# Side-chain swaps in a minibinder for a Streptomyces GntR family regulator

Target sequence: MTVVVFRIDRRSGVATYLQIVRQVEQALRMGALEAGDRLPTAAQVAADTKVNPNTTLKAYRELERAGLAEVRQGAGTFITRSLAPAQTVPESPLRASLAEWLNEARSQGLGGQEVTALFQSVHAAVYPTESARAAGREPVE

Starting binder, 65 residues: RIPIYVMPYNASDEFRAKLKKRLEEKGLLSYVDIKIVPFYFFPEDDEEVVEDVVRIAEKAVKRAQ

Folding the sequences together gives this model.
């Protein structure tokens, strides 16, 4: 039995099913969920999060359409592939650079929420296809 | 043990210790394997996350008995 504790932000304006899809995708990228793992049933998710079971089923259909999951009738929904990098991404240059940036932001008085907001803004500018599609804006550099 | 995937905003050692302490207080620690997946979505109160995980872990353990 696999238990996944989904976190739902009802104030965000992001559709609940898409929040579930993004959390499964992130778990796959981190290697926490692997091919063959069984996702919690829509009933289990509803009991844990008060999310309508149909919303969970919609999220699982989106994962299936993406080739990341598969419904096995009578057995549940199973992860079918990994999003984890095939090779370990080298940590030291990018991780060290990010740590240095975070330490500088903290020294300038930015709190965690402010740092998160700044990261999201820069991320949207550098990766505008992901953010621009969600917001309907044109890509920026 | 029951694998429980937790997707907290905060994956610090402080959060992990807090969660471990609460699971131990409820007698759940030996029944669950907590797997933390750091995630960037929205900030949450650490106590709210811990409470939810403990509640869900308790239900999962009870269901398996």
């Amino acid at each position: 039995m696999t238990v996944v504790v989904f976190r739902i932000d009802r104030r965000s304006g992001v559709a609940t099913y898409l929040q579930i899809v993004r959390q499964v995708e992130q778990a796959l990228r981190m290697g926490a969920l692997e091919a063959g793992d069984r996702l919690p049933t829509a009933a289990q998710v509803a009991a844990d999060t008060k999310v309508n079971p149909n919303t969970t089923l919609k999220a699982y259909r989106e994962l299936e359409r993406a080739g990341l999951a598969e419904v096995r009738q009578g057995a549940g929904t199973f992860i079918t592939r990994s999003l984890a990098p095939a090779q370990t991404v080298p940590e030291s240059p990018l991780r060290a650079s990010l740590a240095e940036w975070l330490n500088e932001a903290r020294s300038q008085g930015l709190g965690g929420q402010e740092v998160t907001a700044l990261f999201q803004s820069v991320h949207a500018a550098v990766y505008p296809t992901e953010s621009a599609r969600a917001a309907g804006r044109e890509p920026v550099e | 043990r029951i694998p429980i995937y937790v997707m907290p905003y905060n994956a610090s050692d402080e959060f992990r210790a807090k969660l471990k302490k609460r699971l131990e207080e409820k007698g759940l620690l030996s029944y669950v394997d907590i797997k933390i997946v750091p995630f960037y979505f929205f900030p949450e109160d650490d106590e709210e996350v811990v409470e939810d995980v403990v509640r869900i872990a308790e239900k999962a353990v009870k269901r398996a008995q």

The target was a GntR family transcriptional regulator from an unclassified Streptomyces. All structures and effects on binding here were computed, not measured.

The site centred on the target's N-terminal strand, which paired with the binder's first strand through target Val3 and Val5. Beside it, target Val4, Ala27, Met30, Ala32 and Leu33 formed a hydrophobic patch, while Arg7, Asp9, Gln23, Gln26 and Asp48 offered polar groups. Each trial altered the parent, meaning the best binder so far.

## 1. Phe42Leu and Arg55Phe

Phe42Leu with Arg55Phe was predicted to disfavor complex formation. Binder Phe42 had rested against target Arg7, Ile8 and Asp9, and binder Arg55 had hydrogen-bonded to the backbone of target Asp48. Leucine offers less surface, and a phenylalanine side chain cannot donate that bond. Either could have mattered, but the variant could not be placed reliably. The parent stayed.

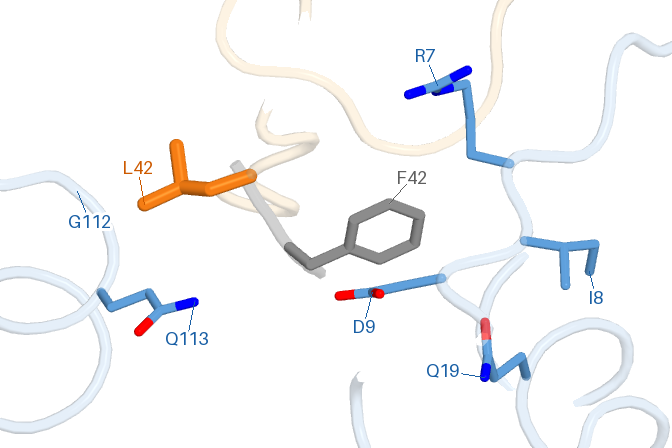
Phe42Leu near target Arg7, Ile8 and Asp9, with the old side chain gray, the new one orange and target residues blue. Dashes in these pictures mark polar contacts in a single prediction; a bond that most other predictions lack is treated as absent in the text.

## 2. Tyr5Ile

Under Tyr5Ile, the modelled interaction was favored, and this variant became the parent. Binder Ile5 gave up tyrosine's hydrogen bond to the backbone of target Ala32, but kept the strand pairing and hydrophobic contacts and also reached target Ala27. Isoleucine is nonpolar and suits strands, which probably outweighed the lost bond.

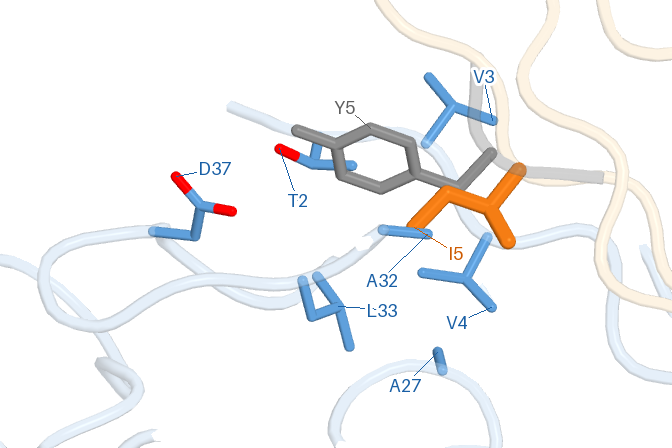
Tyr5Ile among target Val4, Ala27, Ala32 and Leu33.

## 3. Pro3Lys and Phe39Tyr

The Pro3Lys, Phe39Tyr variant was expected to bind more tightly than the parent, and both swaps were kept. Unlike proline, lysine has a backbone NH, and binder Lys3 extended the strand pairing to target Met1. It also hydrogen-bonded to the backbone of target Ala32 and formed a salt bridge with target Asp37. Binder Tyr39 retained phenylalanine's contacts with target Arg22, Gln23 and Gln26. The new bonds arose at position 3, though neither swap was tested alone.

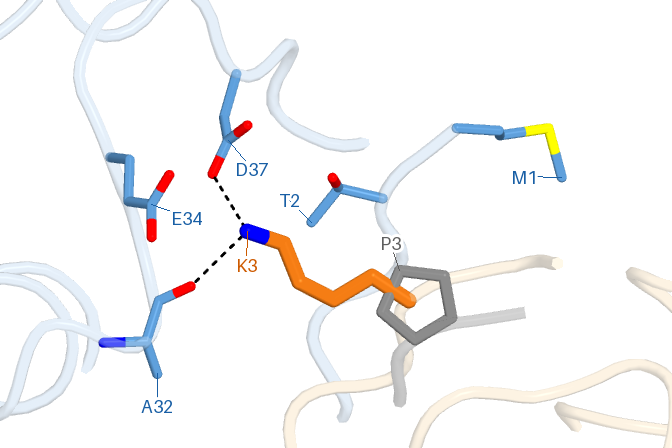
Pro3Lys beside target Met1, Ala32 and Asp37.

## 4. Met7Lys and Lys35His

Met7Lys with Lys35His was predicted to strongly disfavor complex formation, so the parent stood. Binder Met7 had lain against target Gln23, and binder Lys35 against target Ala32. No dependable arrangement emerged, leaving repulsion between binder Lys7 and nearby target Arg7 only a conjecture.

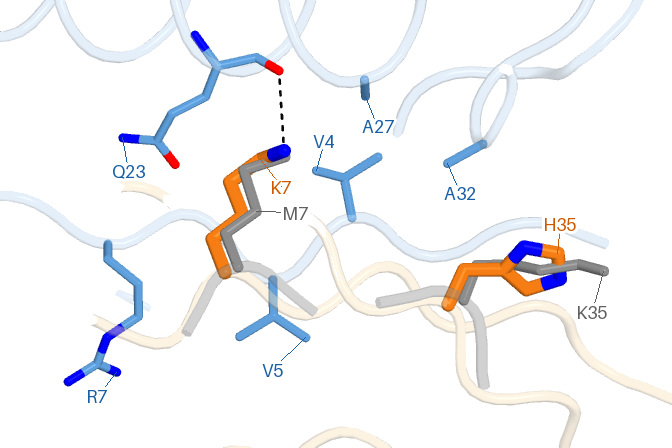
Met7Lys and Lys35His with target Arg7, Gln23 and Ala32.

## 5. Tyr39Glu and Phe42Asp

With Tyr39Glu and Phe42Asp, the computed interaction was heavily disfavored, and both were dropped. Binder Glu39 gained a salt bridge to target Arg7 but left the surface formed by target Arg22, Gln23 and Gln26. Binder Asp42 put a negative charge close to target Asp9. Lost aromatic packing and repulsion plausibly outweighed the new bridge.

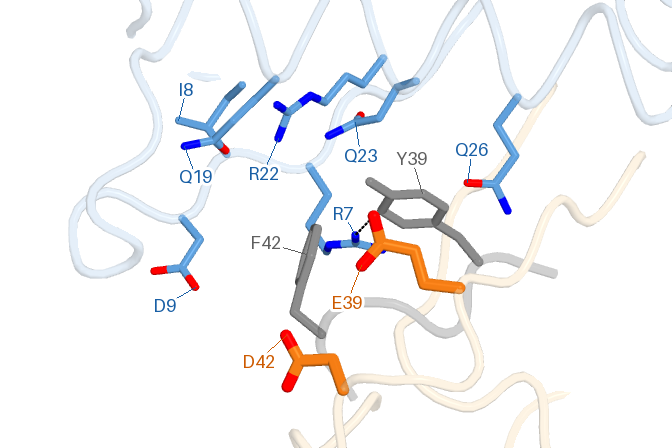
Tyr39Glu and Phe42Asp near target Arg7, Asp9 and Gln23.

## 6. Ile5Lys, Val37Ala and Tyr39His

Ile5Lys, Val37Ala and Tyr39His together were expected to weaken binding greatly and were discarded. The variant's placement was uncertain. In the parent, binder Ile5 and Val37 had covered the hydrophobic patch, the latter at target Ala27 and Met30. Charging one and shortening the other may have spoiled that cover, as may shrinking the neighboring ring.

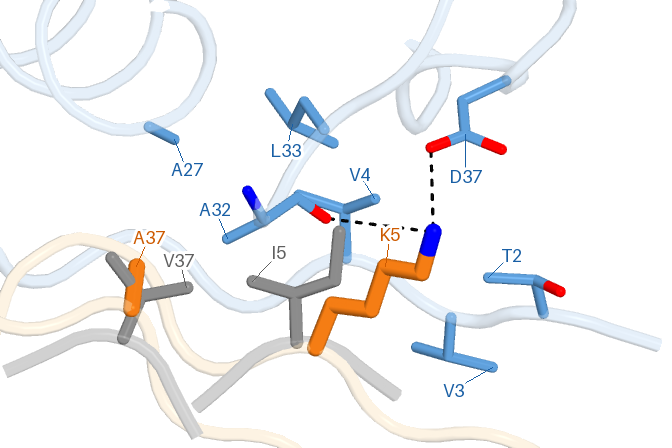
Ile5Lys and Val37Ala with target Val4, Ala27, Ala32 and Leu33.

## 7. Ile4Leu, Met7Asn and Ile56Asn

Ile4Leu, Met7Asn and Ile56Asn were predicted to sharply disfavor the complex, and none was kept. Binder Leu4 settled against target Val3 and Val5, and binder Asn7 hydrogen-bonded to target Gln23. In the binder's second helix, however, Asn56 lost contact with target Asp48 and Val53 with target Val5. Poorer helix packing may have dominated, despite a new salt bridge from binder Lys59 to target Asp48.

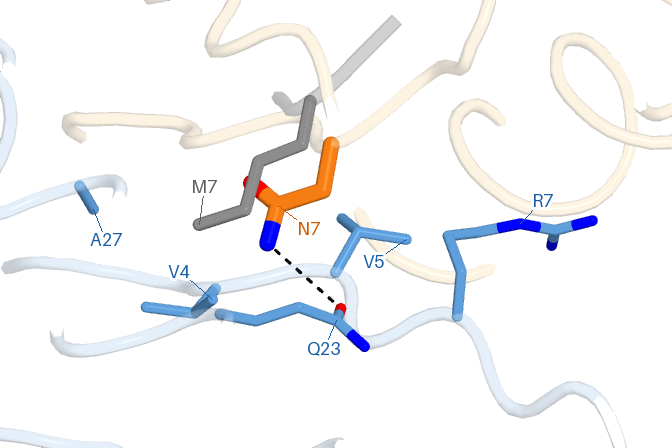
Met7Asn near target Val5, Arg7 and Gln23.

## 8. Lys3Tyr, Phe42Asn and Arg63His

Under Lys3Tyr, Phe42Asn and Arg63His, the modelled interaction was much less favorable, and the parent remained. Binder Tyr3 preserved strand pairing but lost the bonds to target Ala32 and Asp37. Binder Asn42 fell away from target Arg7 and Asp9, and binder His63 lost a marginal contact with target Gln44. Several losses probably added up.

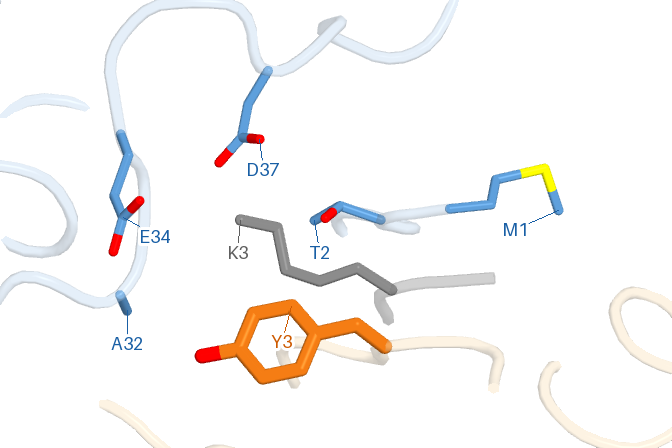
Lys3Tyr beside target Thr2, Ala32 and Asp37.

## 9. Phe41Asp, Phe42Tyr and Glu44Asp

The variant carrying Phe41Asp, Phe42Tyr and Glu44Asp was expected to bind far more tightly and became the parent. Binder Tyr42 kept a ring against target Arg7 and Asp9 while adding hydrogen bonds to target Arg7, Gln19 and Gln23. Binder Asp44 retained the salt bridge to target Arg7 and now packed against it, and the backbone of binder Tyr39 bonded to the same arginine. Binder Asp41 only grazed target Arg22. This richer polar network plausibly explained the gain from the combined swaps.

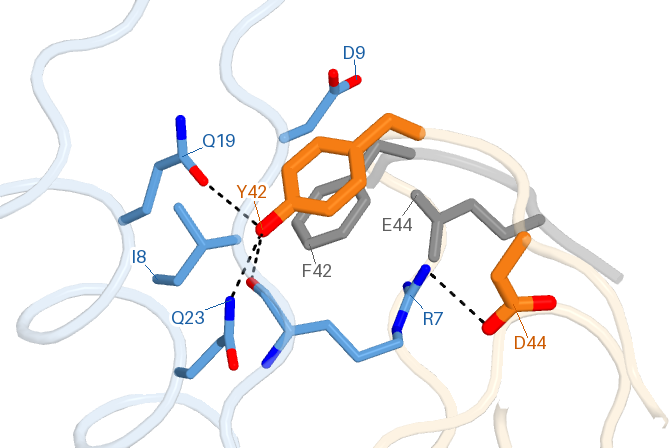
Phe42Tyr and Glu44Asp with target Arg7, Asp9, Gln19 and Gln23.

## 10. Ile2Met, Ala60Val and Arg63Asn

Ile2Met, Ala60Val and Arg63Asn were predicted to disfavor complex formation and were set aside. The larger binder Val60 reached target Met1 and Val3, but binder Met2 scarcely met target Met1, and binder Asn63 had no lasting partner. Elsewhere, binder Lys59 gained a salt bridge to target Asp48 while binder Tyr42 lost its bond to target Gln23. These mixed changes gave no clear explanation.

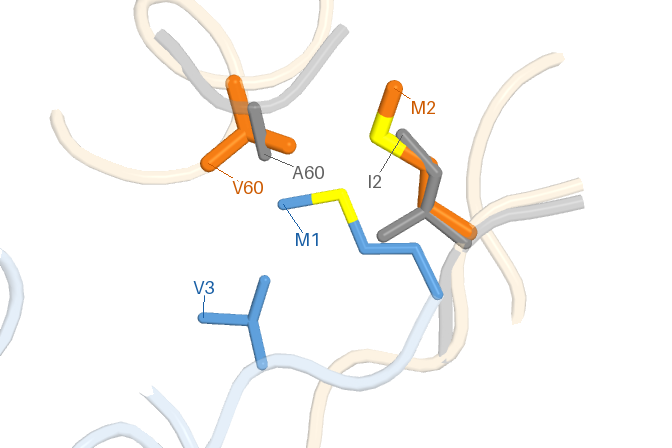
Ala60Val and Ile2Met beside target Met1 and Val3.

## 11. Ile5Arg and Arg55Thr

With Ile5Arg and Arg55Thr, the computed interaction was strongly disfavored, leaving the parent in place. No trustworthy complex was obtained. Arginine presumably suited the hydrophobic patch poorly, and threonine was probably too short to reach the backbone of target Asp48.

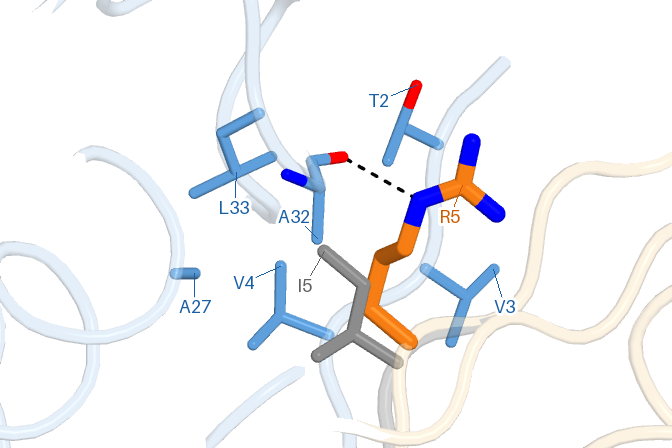
Ile5Arg among target Val4, Ala32 and Leu33.

## 12. Asp41Ser

The Asp41Ser variant was expected to bind more weakly than the parent and was not kept. Binder Asp41 had merely brushed target Arg22, and serine made no persistent contact. Yet neighboring binder Tyr42 lost its packing on target Arg7 and its hydrogen bonds to that residue's backbone and to target Gln19. The aspartate may therefore have acted indirectly, by shaping the binder's loop.

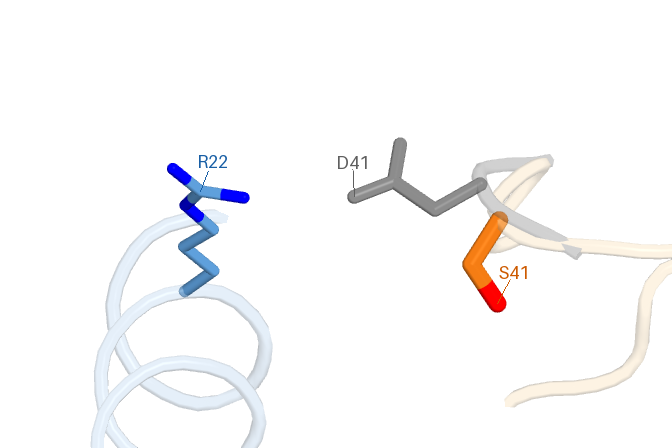
Asp41Ser near target Arg22.

## 13. Ile2His, Lys35Asp and Val53Ile

Ile2His, Lys35Asp and Val53Ile were predicted to greatly disfavor the complex, and all were dropped. Binder His2 and Asp35 kept only faint contact with target Met1 and Ala32, respectively, and binder Ile53 lost target Val5 despite being larger. The salt bridge from binder Lys3 and some loop hydrogen bonds to target Arg7 also vanished, suggesting a disturbance across the interface.

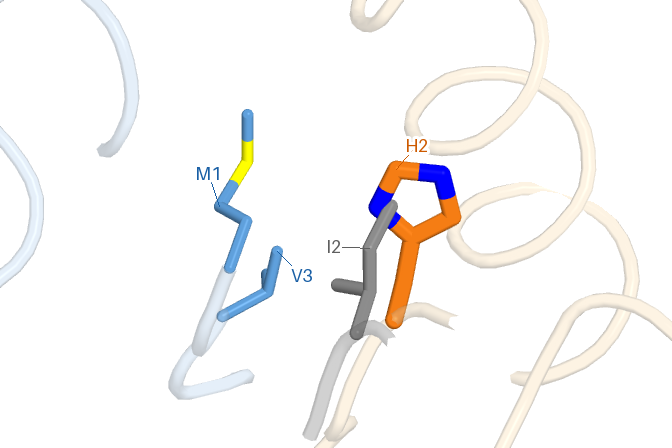
Ile2His beside target Met1 and Val3.

## 14. Ile5Asp and Met7His

Under Ile5Asp and Met7His, the modelled interaction was far less favorable, so the parent stayed. The variant's position could not be established. Burying aspartate against target Val4, Ala32 and Leu33 would probably be costly, and histidine may not have matched methionine's flexible fit along target Gln23 and Gln26.

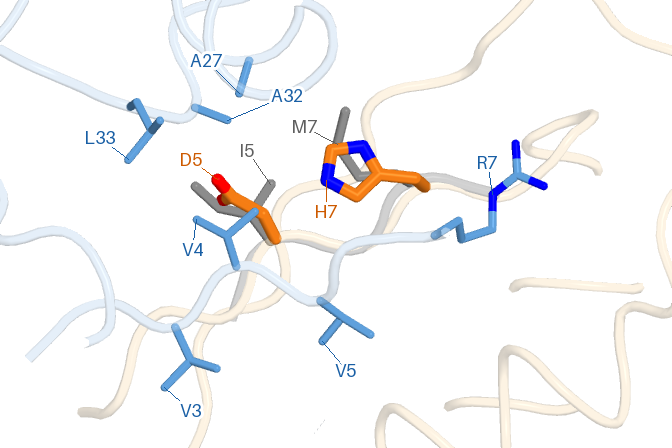
Ile5Asp and Met7His, overlaid on the parent's pose, near target Val4, Arg7 and Leu33.

## 15. Ile2Leu, Asp44Gln and Arg55Leu

Ile2Leu, Asp44Gln and Arg55Leu were expected to give much weaker binding and were discarded. Binder Leu2 added contact with target Val3, but neutral Gln44 lost its salt bridge to target Arg7, and binder Leu55 lost the bond to target Asp48. Although binder Asp52 now bridged to target Arg7, the backbones of binder Met7, Tyr39 and Tyr42 all released it. Extra packing apparently could not replace that network.

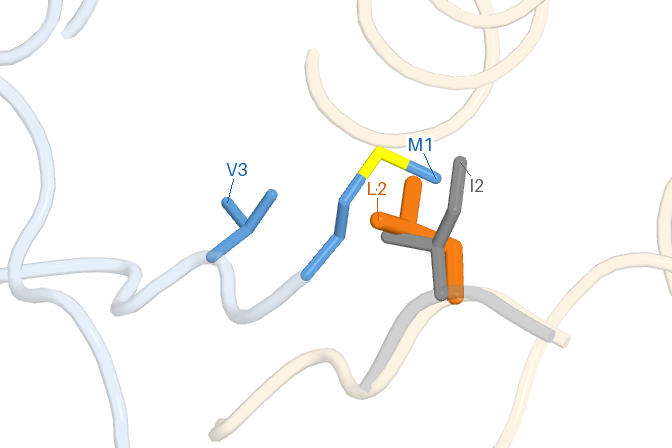
Ile2Leu beside target Met1 and Val3.

## 16. Ile2Tyr, Met7Tyr and Tyr42Lys

Ile2Tyr, Met7Tyr and Tyr42Lys were predicted to strongly disfavor complex formation, and the parent was retained. Binder Tyr2 still touched target Met1, and binder Tyr7 added contacts with target Val4 and Val5. Binder Lys42, however, lost tyrosine's hydrogen bonds and brought positive charge near target Arg7, a plausible source of the decline.

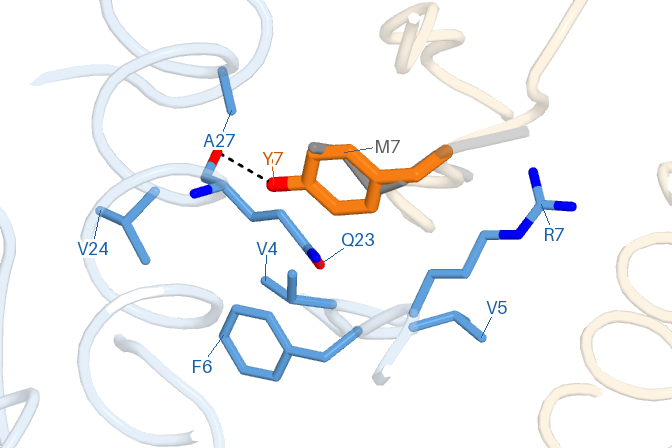
Met7Tyr among target Val4, Val5, Arg7 and Gln23.

## What this target wants from a binder

The best design came from trial 9: RIKIIVMPYNASDEFRAKLKKRLEEKGLLSYVDIKIVPYYDYPDDDEEVVEDVVRIAEKAVKRAQ

It carried Pro3Lys, Tyr5Ile, Phe39Tyr, Phe41Asp, Phe42Tyr and Glu44Asp. Its interface was confidently modelled, and its predicted binding far surpassed that of the start.

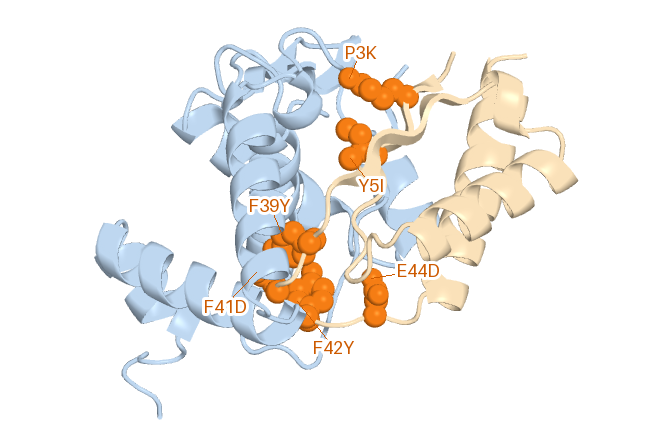
The final complex, with the target pale blue, the binder pale orange and side chains changed from the start as orange spheres.

The predictions favored a binder strand paired with the target's N-terminal strand, with binder Lys3 reaching target Asp37 and a branched, nonpolar Ile5 on the hydrophobic patch. Nonpolar side chains at binder positions 2, 7, 37, 53 and 56 and a ring at 39 completed the packing, while binder Arg55 bonded to the backbone of target Asp48. Around target Arg7, they favored a binder loop with a hydrogen-bonding aromatic at 42, a salt-bridging acid at 44 and a supporting aspartate at 41.

Variants fared worse in prediction when they put charge at binder position 5, removed the ring at 42, neutralized 44, or replaced Met7 or Arg55. Those swaps always came with others, so each is a caution rather than an isolated effect.